# Editing a nanobody against an Acetobacter DUF3293 protein

The target is a DUF3293 domain-containing protein from Acetobacter, and the sequence used here may be just one domain of it. Its site combines a helical patch, a stretch of strand and arginine-bearing loops. The binder is a 124-residue nanobody.

Target sequence: MGRVRVLSPALFRAYCLTAYRAGALDVRVGRRARNVTERGDIVFLSACNPGGRRYPDRWNGRMMERLSEQLRRYDYIAGEGRLGRWAESLVAARMPLAKSLCLARLFRQNGVVLVRRDQIARLILLR

Starting nanobody: QVQLQESGGGLVQAGGSLRLSCAASGRTSSINDMGWFRQAPGKEREFVAAIDLNGGNTYDADSVKGRFAISRDNAKNTVYLQMNSLKPEDTAVYYCAAQKEPYWMFPDFLFDYWGQGTQVTVSS

Predicted complex (target, then binder):
Amino acid sequence: MGRVRVLSPALFRAYCLTAYRAGALDVRVGRRARNVTERGDIVFLSACNPGGRRYPDRWNGRMMERLSEQLRRYDYIAGEGRLGRWAESLVAARMPLAKSLCLARLFRQNGVVLVRRDQIARLILLR
Amino acid sequence: QVQLQESGGGLVQAGGSLRLSCAASGRTSSINDMGWFRQAPGKEREFVAAIDLNGGNTYDADSVKGRFAISRDNAKNTVYLQMNSLKPEDTAVYYCAAQKEPYWMFPDFLFDYWGQGTQVTVSS
């Protein structure tokens, strides 16, 4: 049985202030996504820095390679999550939300960012 | 539980140097990364530098890169900021800060412990 993770208010604030960018996408939690013209789910997902804790760049690169292997069947593009001068690698993928949450759990992430045309972008937390 | 105390501030001519110190006391075993922020009058508090627990990695703001160096002496529970080639734009109150968790980013709201600050004034 998986452990419930309580997200600190400060870390939640960090996610809400983060710009999620990939290709033409420039998305913030709680705001309407720009340049989303197609229907279907787009999910921002990372394998970097599990739990929001800093990991070495080489380790993060290795984890992103493993994430890419899990995404072979899906359309995705590379991007970043940026808060000021700090950034981490991520992807924007066309995939079902349920599958993205399984991957987020596998890579010990706090959640994913869900984007749908004409909707406010949402941070979907695990647990 | 954790107290941070800065020292070493003062008045210095442009081009000069200062070394700030920050001594940690209390439950110092709960401290991970430590860093320095600064705030000039009328400006937002900004990140200056940070150093990880074992001293292996340092992180510098672009505005101070090559001029400031952060270091740490864990035996003394102290972090230092060596400031060289000081400019009037470096005038600010400098704050020592510490994180309990080694987050991958250094916005001020992710730091758990803060010192009272020490004034650095750089004259032309």

Residues are numbered sequentially along each chain, with no antibody numbering scheme. The target's helical patch includes A10, L11, R13, A14 and L17, the strand residues are L83, W86, A87 and E88, and the loops supply N49, G52, R53, R54 and R85.

All structures and binding changes here are computed by a model, and none is measured. Each step edits the nanobody and compares the variant with the incumbent, the best design so far.

## CDR3 across the helix, loop and strand

Step 1 makes F106Y and F109L. Binder F106 rests against target W86, and F109 lies on target R13, A14 and L17. Predicted binding falls sharply against the incumbent, which is the starting design. The model cannot place the variant reliably, so its contacts are unknown. An added hydroxyl at 106 or the smaller side chain at 109 could be responsible.

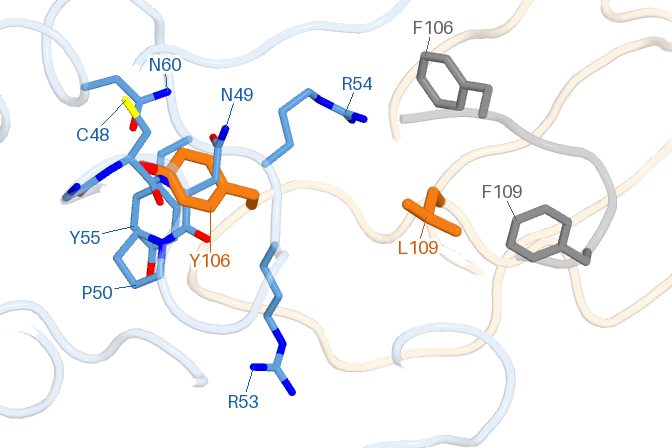
F109L and F106Y laid onto the earlier design's pose near target N49, R53 and R54, with old side chains gray, new ones orange and target residues blue. Here and below, any dashes link polar atoms that lie close in one sampled model; some don't hold up in repeat predictions, and the text doesn't count them.

Step 2 makes W104D and F106M. Binder W104 nestles among target N49, G52, R54, W86, A87 and E88, and forms a backbone-to-backbone hydrogen bond with G52, while F106 meets W86. For this binder, the pair is predicted to hinder binding severely, and no dependable pose emerges. Aspartate probably cannot fill the space of an indole ring, though the methionine may share the blame.

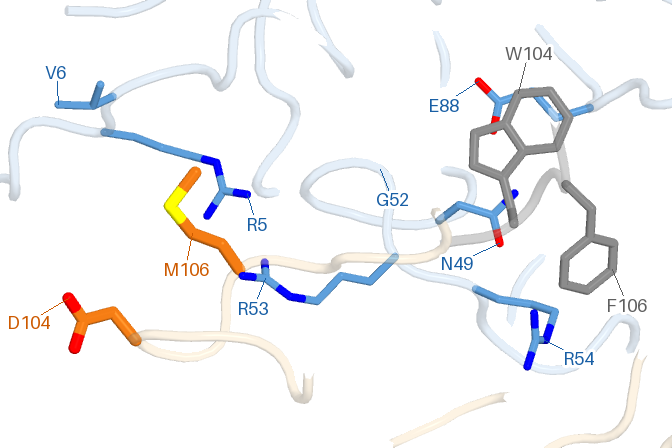
W104D and F106M laid onto the earlier design's pose, with target N49, G52, R53, R54 and E88.

Step 3 combines W104F and F109A, changing the binder residue between the target's loop and strand along with the one on its helix. The computed verdict is strongly detrimental, and the variant's position is uncertain. Phenylalanine stays aromatic but is smaller than tryptophan, and alanine leaves only a methyl group, so both patches plausibly lose packing.

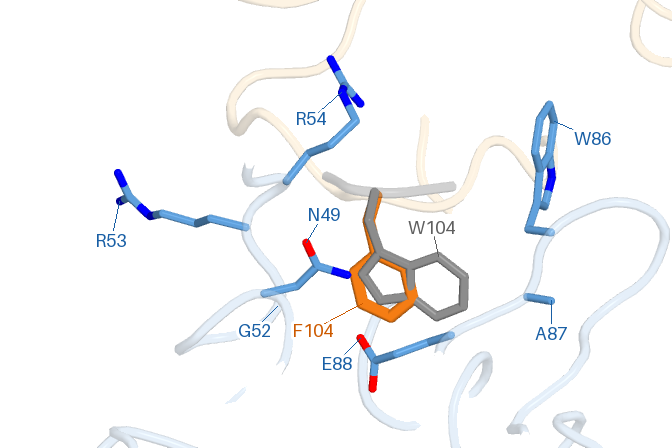
W104F with target N49, G52, R54, W86, A87 and E88.

Step 4 makes F109S alone, removing the ring that covers target R13, A14 and L17. Bearing this substitution, the binder is expected to bind far less strongly, and it finds no convincing placement. A single edit ties the loss to position 109. The helical patch likely needs a broad nonpolar cover, which a small polar serine cannot supply.

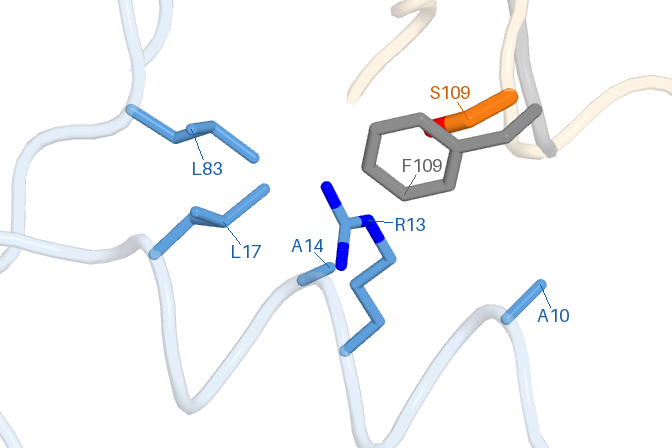
F109S with target A10, R13, A14, L17 and L83.

Step 5 makes W104E and M105I. Next to W104 in its loop-and-strand niche, binder M105 touches target A14, L83 and W86. Modelled binding drops far below the incumbent's, with no trustworthy pose. Glutamate would bring a negative charge near target E88, and branched isoleucine may lack methionine's flexible reach. The two effects cannot be separated here.

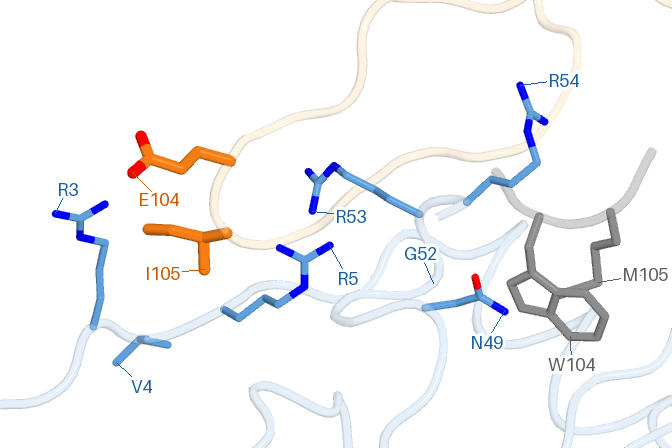
W104E and M105I laid onto the earlier design's pose, with target N49, G52, R53 and R54.

Step 6 pairs D33E with W104F. Binder D33, in CDR1, forms a salt bridge with target R54, which W104 also touches. These edits are predicted to hinder binding greatly, and the arrangement of the complex is unresolved. Both keep their chemical class, but a longer acid and a smaller ring might each disturb the fit around that arginine.

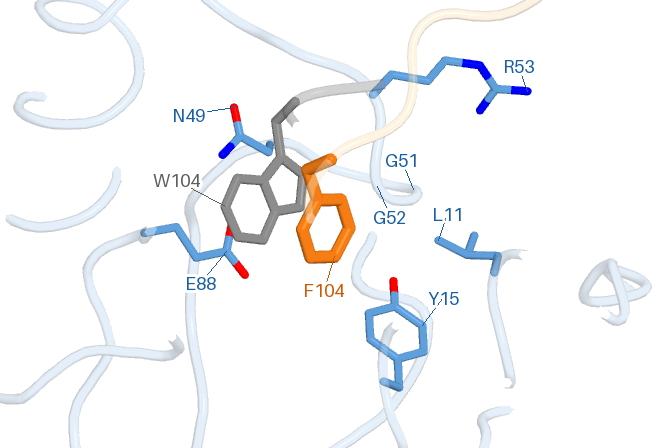
W104F laid onto the earlier design's pose, with target N49, G51, G52, R53 and E88.

## CDR2 beside the target's arginine loop

Step 7 makes Y59V. Binder Y59 lies against target R54 and hydrogen bonds to it. The computed verdict is beneficial, and the variant becomes the incumbent. V59 only grazes target R54 and W86, so the lost hydrogen bond appears dispensable. The contacts do not explain the gain well, though a smaller side chain may give the arginine room to settle against CDR3, where F106 now touches it.

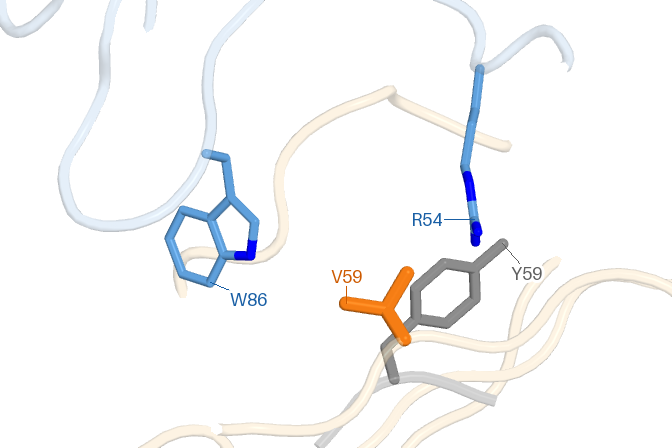
Y59V with target R54 and W86.

Step 8 makes D52S, at a binder position with no persistent contact with the target. With this substitution, the binder is expected to bind much less strongly than the incumbent, and its placement becomes unreliable. No lost contact accounts for this. The aspartate might influence loop shape or local charge in this design, but that is conjecture.

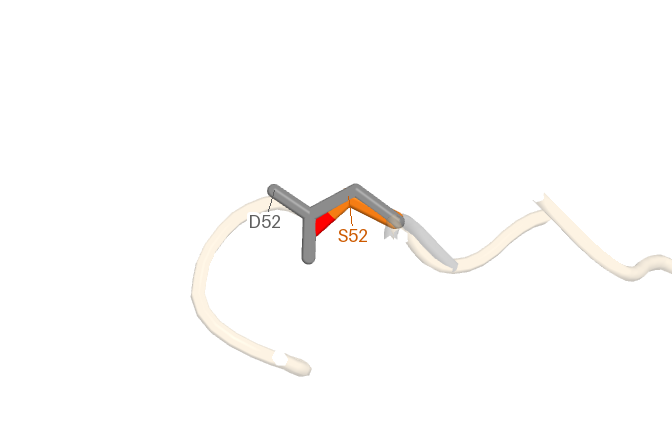
D52S laid onto the earlier design's pose, with no target residue close enough to be drawn.

## The residues around target W86 and R54

Step 9 makes W104R and F106V. Binder W104 still spans the target's loop and strand, and F106 contacts both target R54 and W86. Predicted binding is down steeply, and the model settles on no credible pose. Arginine would add positive charge beside target R53 and R54, while valine gives up a ring, so either edit could undermine the fit.

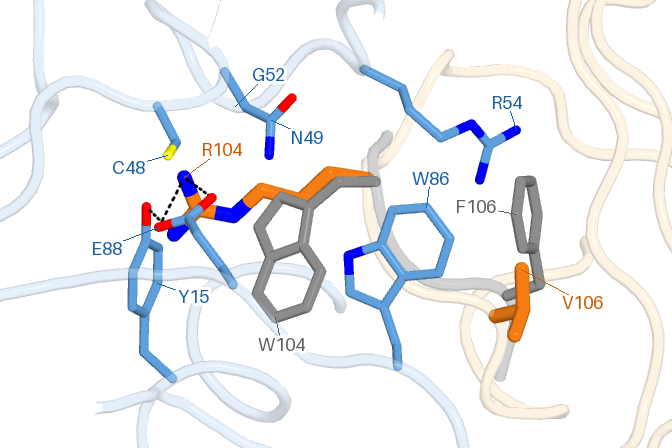
W104R and F106V with target N49, G52, R54, W86 and E88.

Step 10 makes F106H alone, replacing the binder ring that meets target R54 and W86. The edit is predicted to hinder binding badly, leaving the pose in doubt. Histidine is also a flat ring, but smaller and more polar. This isolated change suggests that the position needs phenylalanine's particular size and nonpolar face.

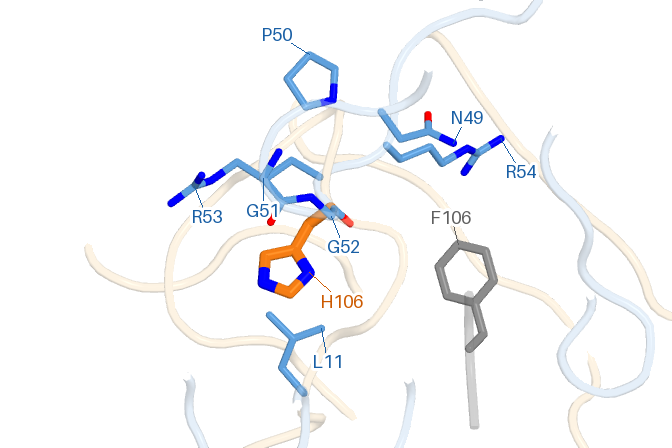
F106H laid onto the earlier design's pose, with target N49, G52, R53 and R54.

Step 11 makes N57I and F106L. Binder N57, in CDR2, only brushes target R54, whereas F106 leans on both R54 and W86. The modelled effect is strongly detrimental, with no reliable complex to inspect. Leucine is nonpolar but lacks a flat face, which fits the earlier results at 106, although N57I may contribute too.

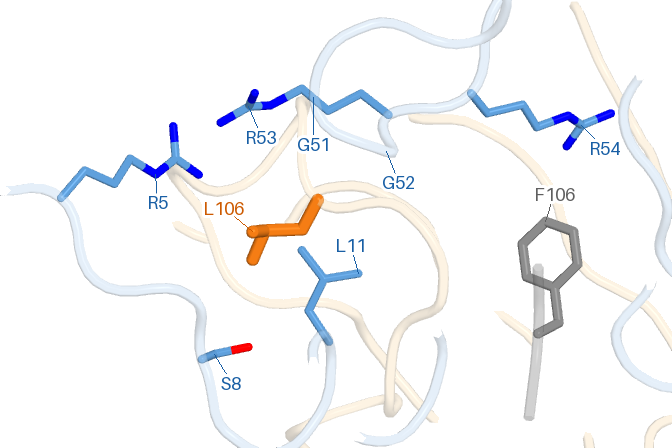
F106L laid onto the earlier design's pose, with target G51, G52, R53 and R54.

Step 12 combines D52S with P107L. Binder D52 has no lasting target contact, and P107 sits against target L83 in the incumbent. Bearing both substitutions, the binder is predicted to bind more strongly, and it becomes the incumbent, keeping V59.

L107 reaches both target L83 and W86, while S52 makes only slight contact with target R53. Elsewhere, binder N32 gains a hydrogen bond and D33 a salt bridge to target R53, V59 settles against target W86, and M105 loses target A14. Since D52S alone fares badly on the same incumbent, P107L makes the difference, probably by covering more nonpolar strand surface or freeing the backbone from proline's constraint. Whether serine helps alongside leucine is untested.

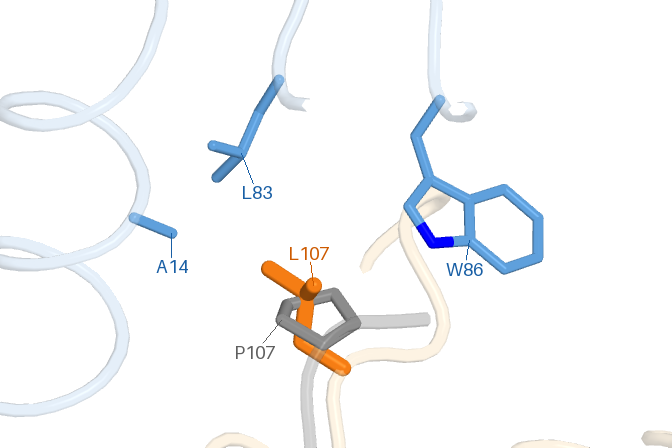
P107L with target A14, L83 and W86.

## The CDR3 contacts and their CDR2 neighbours

Step 13 makes V59Y and W104Y. Binder V59 now touches target R54 and W86. W104 lies against target N49, R54, W86, A87 and E88, with backbone hydrogen bonds to G52 and R54. Computed binding falls far short of the incumbent's, and no clear pose results. Restoring Y59 undoes an earlier gain, and tyrosine at 104 may not reproduce the indole's shape. Either could matter.

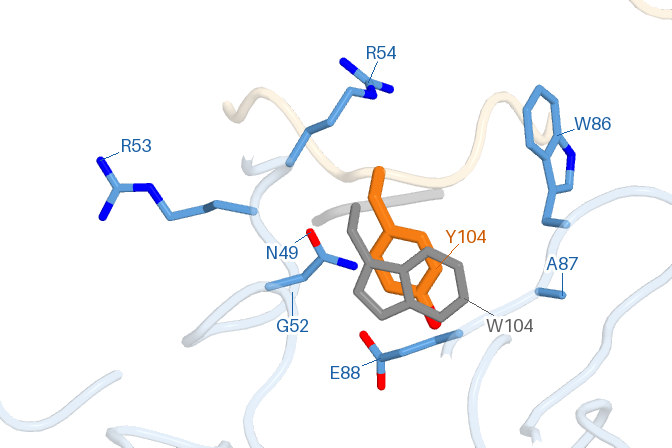
W104Y with target N49, G52, R54, W86, A87 and E88.

Step 14 makes M105E. In the incumbent, binder M105 contacts target T18, L83 and W86. The edit is expected to hinder binding severely, and the model cannot position the variant with confidence. Glutamate has a similar length, but burying its charge against a largely nonpolar surface is probably costly.

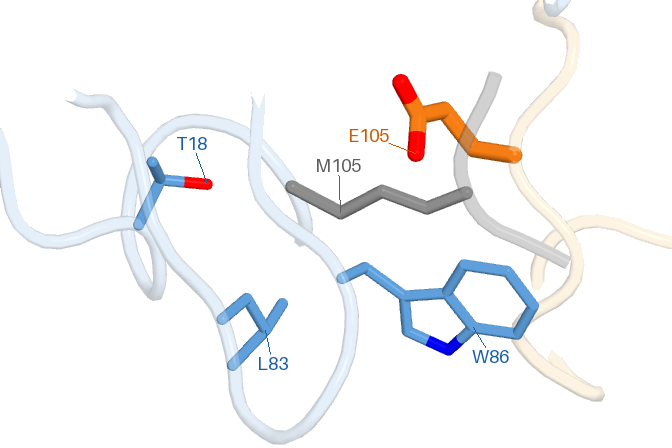
M105E laid onto the earlier design's pose, with target T18, L83 and W86.

Step 15 makes S52P and F109Q. Binder S52 skims target R53, and F109 covers target A10, R13, A14 and L17. The predicted verdict is heavily detrimental, with the binding geometry uncertain. Glutamine removes the nonpolar ring from the helix, as serine does in step 4, and proline could also distort CDR2.

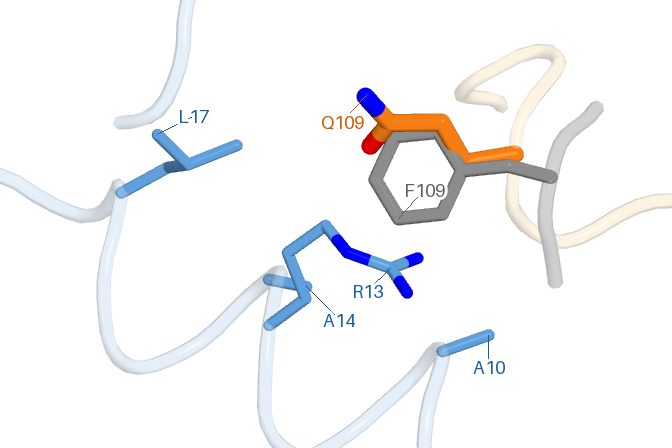
F109Q with target A10, R13, A14 and L17.

Step 16 makes N54R and G55D in the binder's CDR2, where neither old residue keeps a contact with the target. With these substitutions, the binder is modelled to bind more strongly, and it becomes the incumbent.

Neither new side chain holds a contact either, but the polar network shifts. Binder D33 trades its salt bridge with target R53 for one with target R54, binder E101 pairs with target R53, and binder P102 gains a backbone-to-backbone hydrogen bond with target R54. Binder N32 loses its bond to target R53, and V59 loses its packing against target R54. The benefit seems indirect, perhaps through CDR2 shape, and cannot be assigned to one edit.

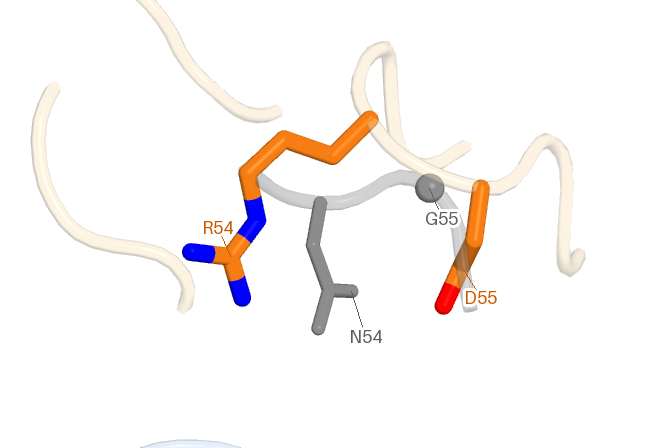
N54R and G55D on the binder, with no target residue close enough to be drawn.

## What this target wants from a binder

The best design overall carries D52S, N54R, G55D, Y59V and P107L. It is predicted to bind far better than the start, with a confidently modelled interface.

Final nanobody: QVQLQESGGGLVQAGGSLRLSCAASGRTSSINDMGWFRQAPGKEREFVAAISLRDGNTVDADSVKGRFAISRDNAKNTVYLQMNSLKPEDTAVYYCAAQKEPYWMFLDFLFDYWGQGTQVTVSS

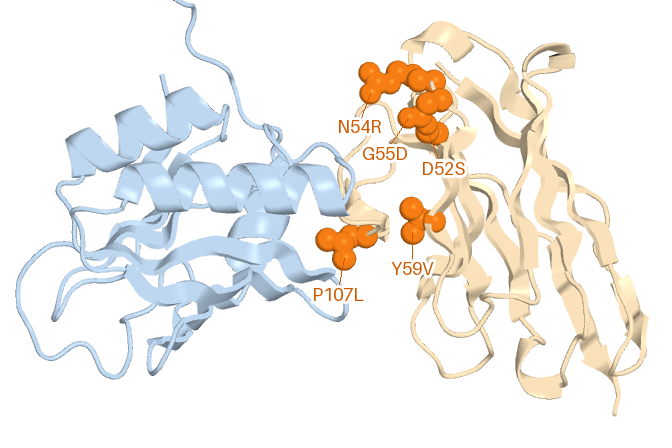
The whole final complex, with the target pale blue, the binder pale orange and side chains that differ from the start as orange spheres.

The predictions favor a large, nonpolar CDR3 surface. Binder W104 fits between the target's loop and strand, and M105, F106 and L107 surround target W86, helped by framework F47. On the helix, binder F109 covers target A10 through L17, flanked by Y103 on L11 and L110 on A10. Single edits support phenylalanine at 106 and 109 and an uncharged side chain such as methionine at 105. Every variant lacking W104 also fares poorly, although each carries a second edit.

Around that core, the favored design offers acids to the target's arginines: binder D33 to R54, E101 to R53 and framework D62 to R85. The backbone of binder residues 102 to 104 hydrogen bonds to target R54 and G52.

The predictions disfavor shrinking the core's aromatic side chains or putting polar or charged groups in their place. They leave room at the margins, favoring valine over tyrosine at binder 59, leucine over proline at 107 when S52 is present, and the R54 and D55 pair in the binder's CDR2. Even CDR2 positions without direct contacts call for care, because an edit's predicted effect can depend on the edits that accompany it.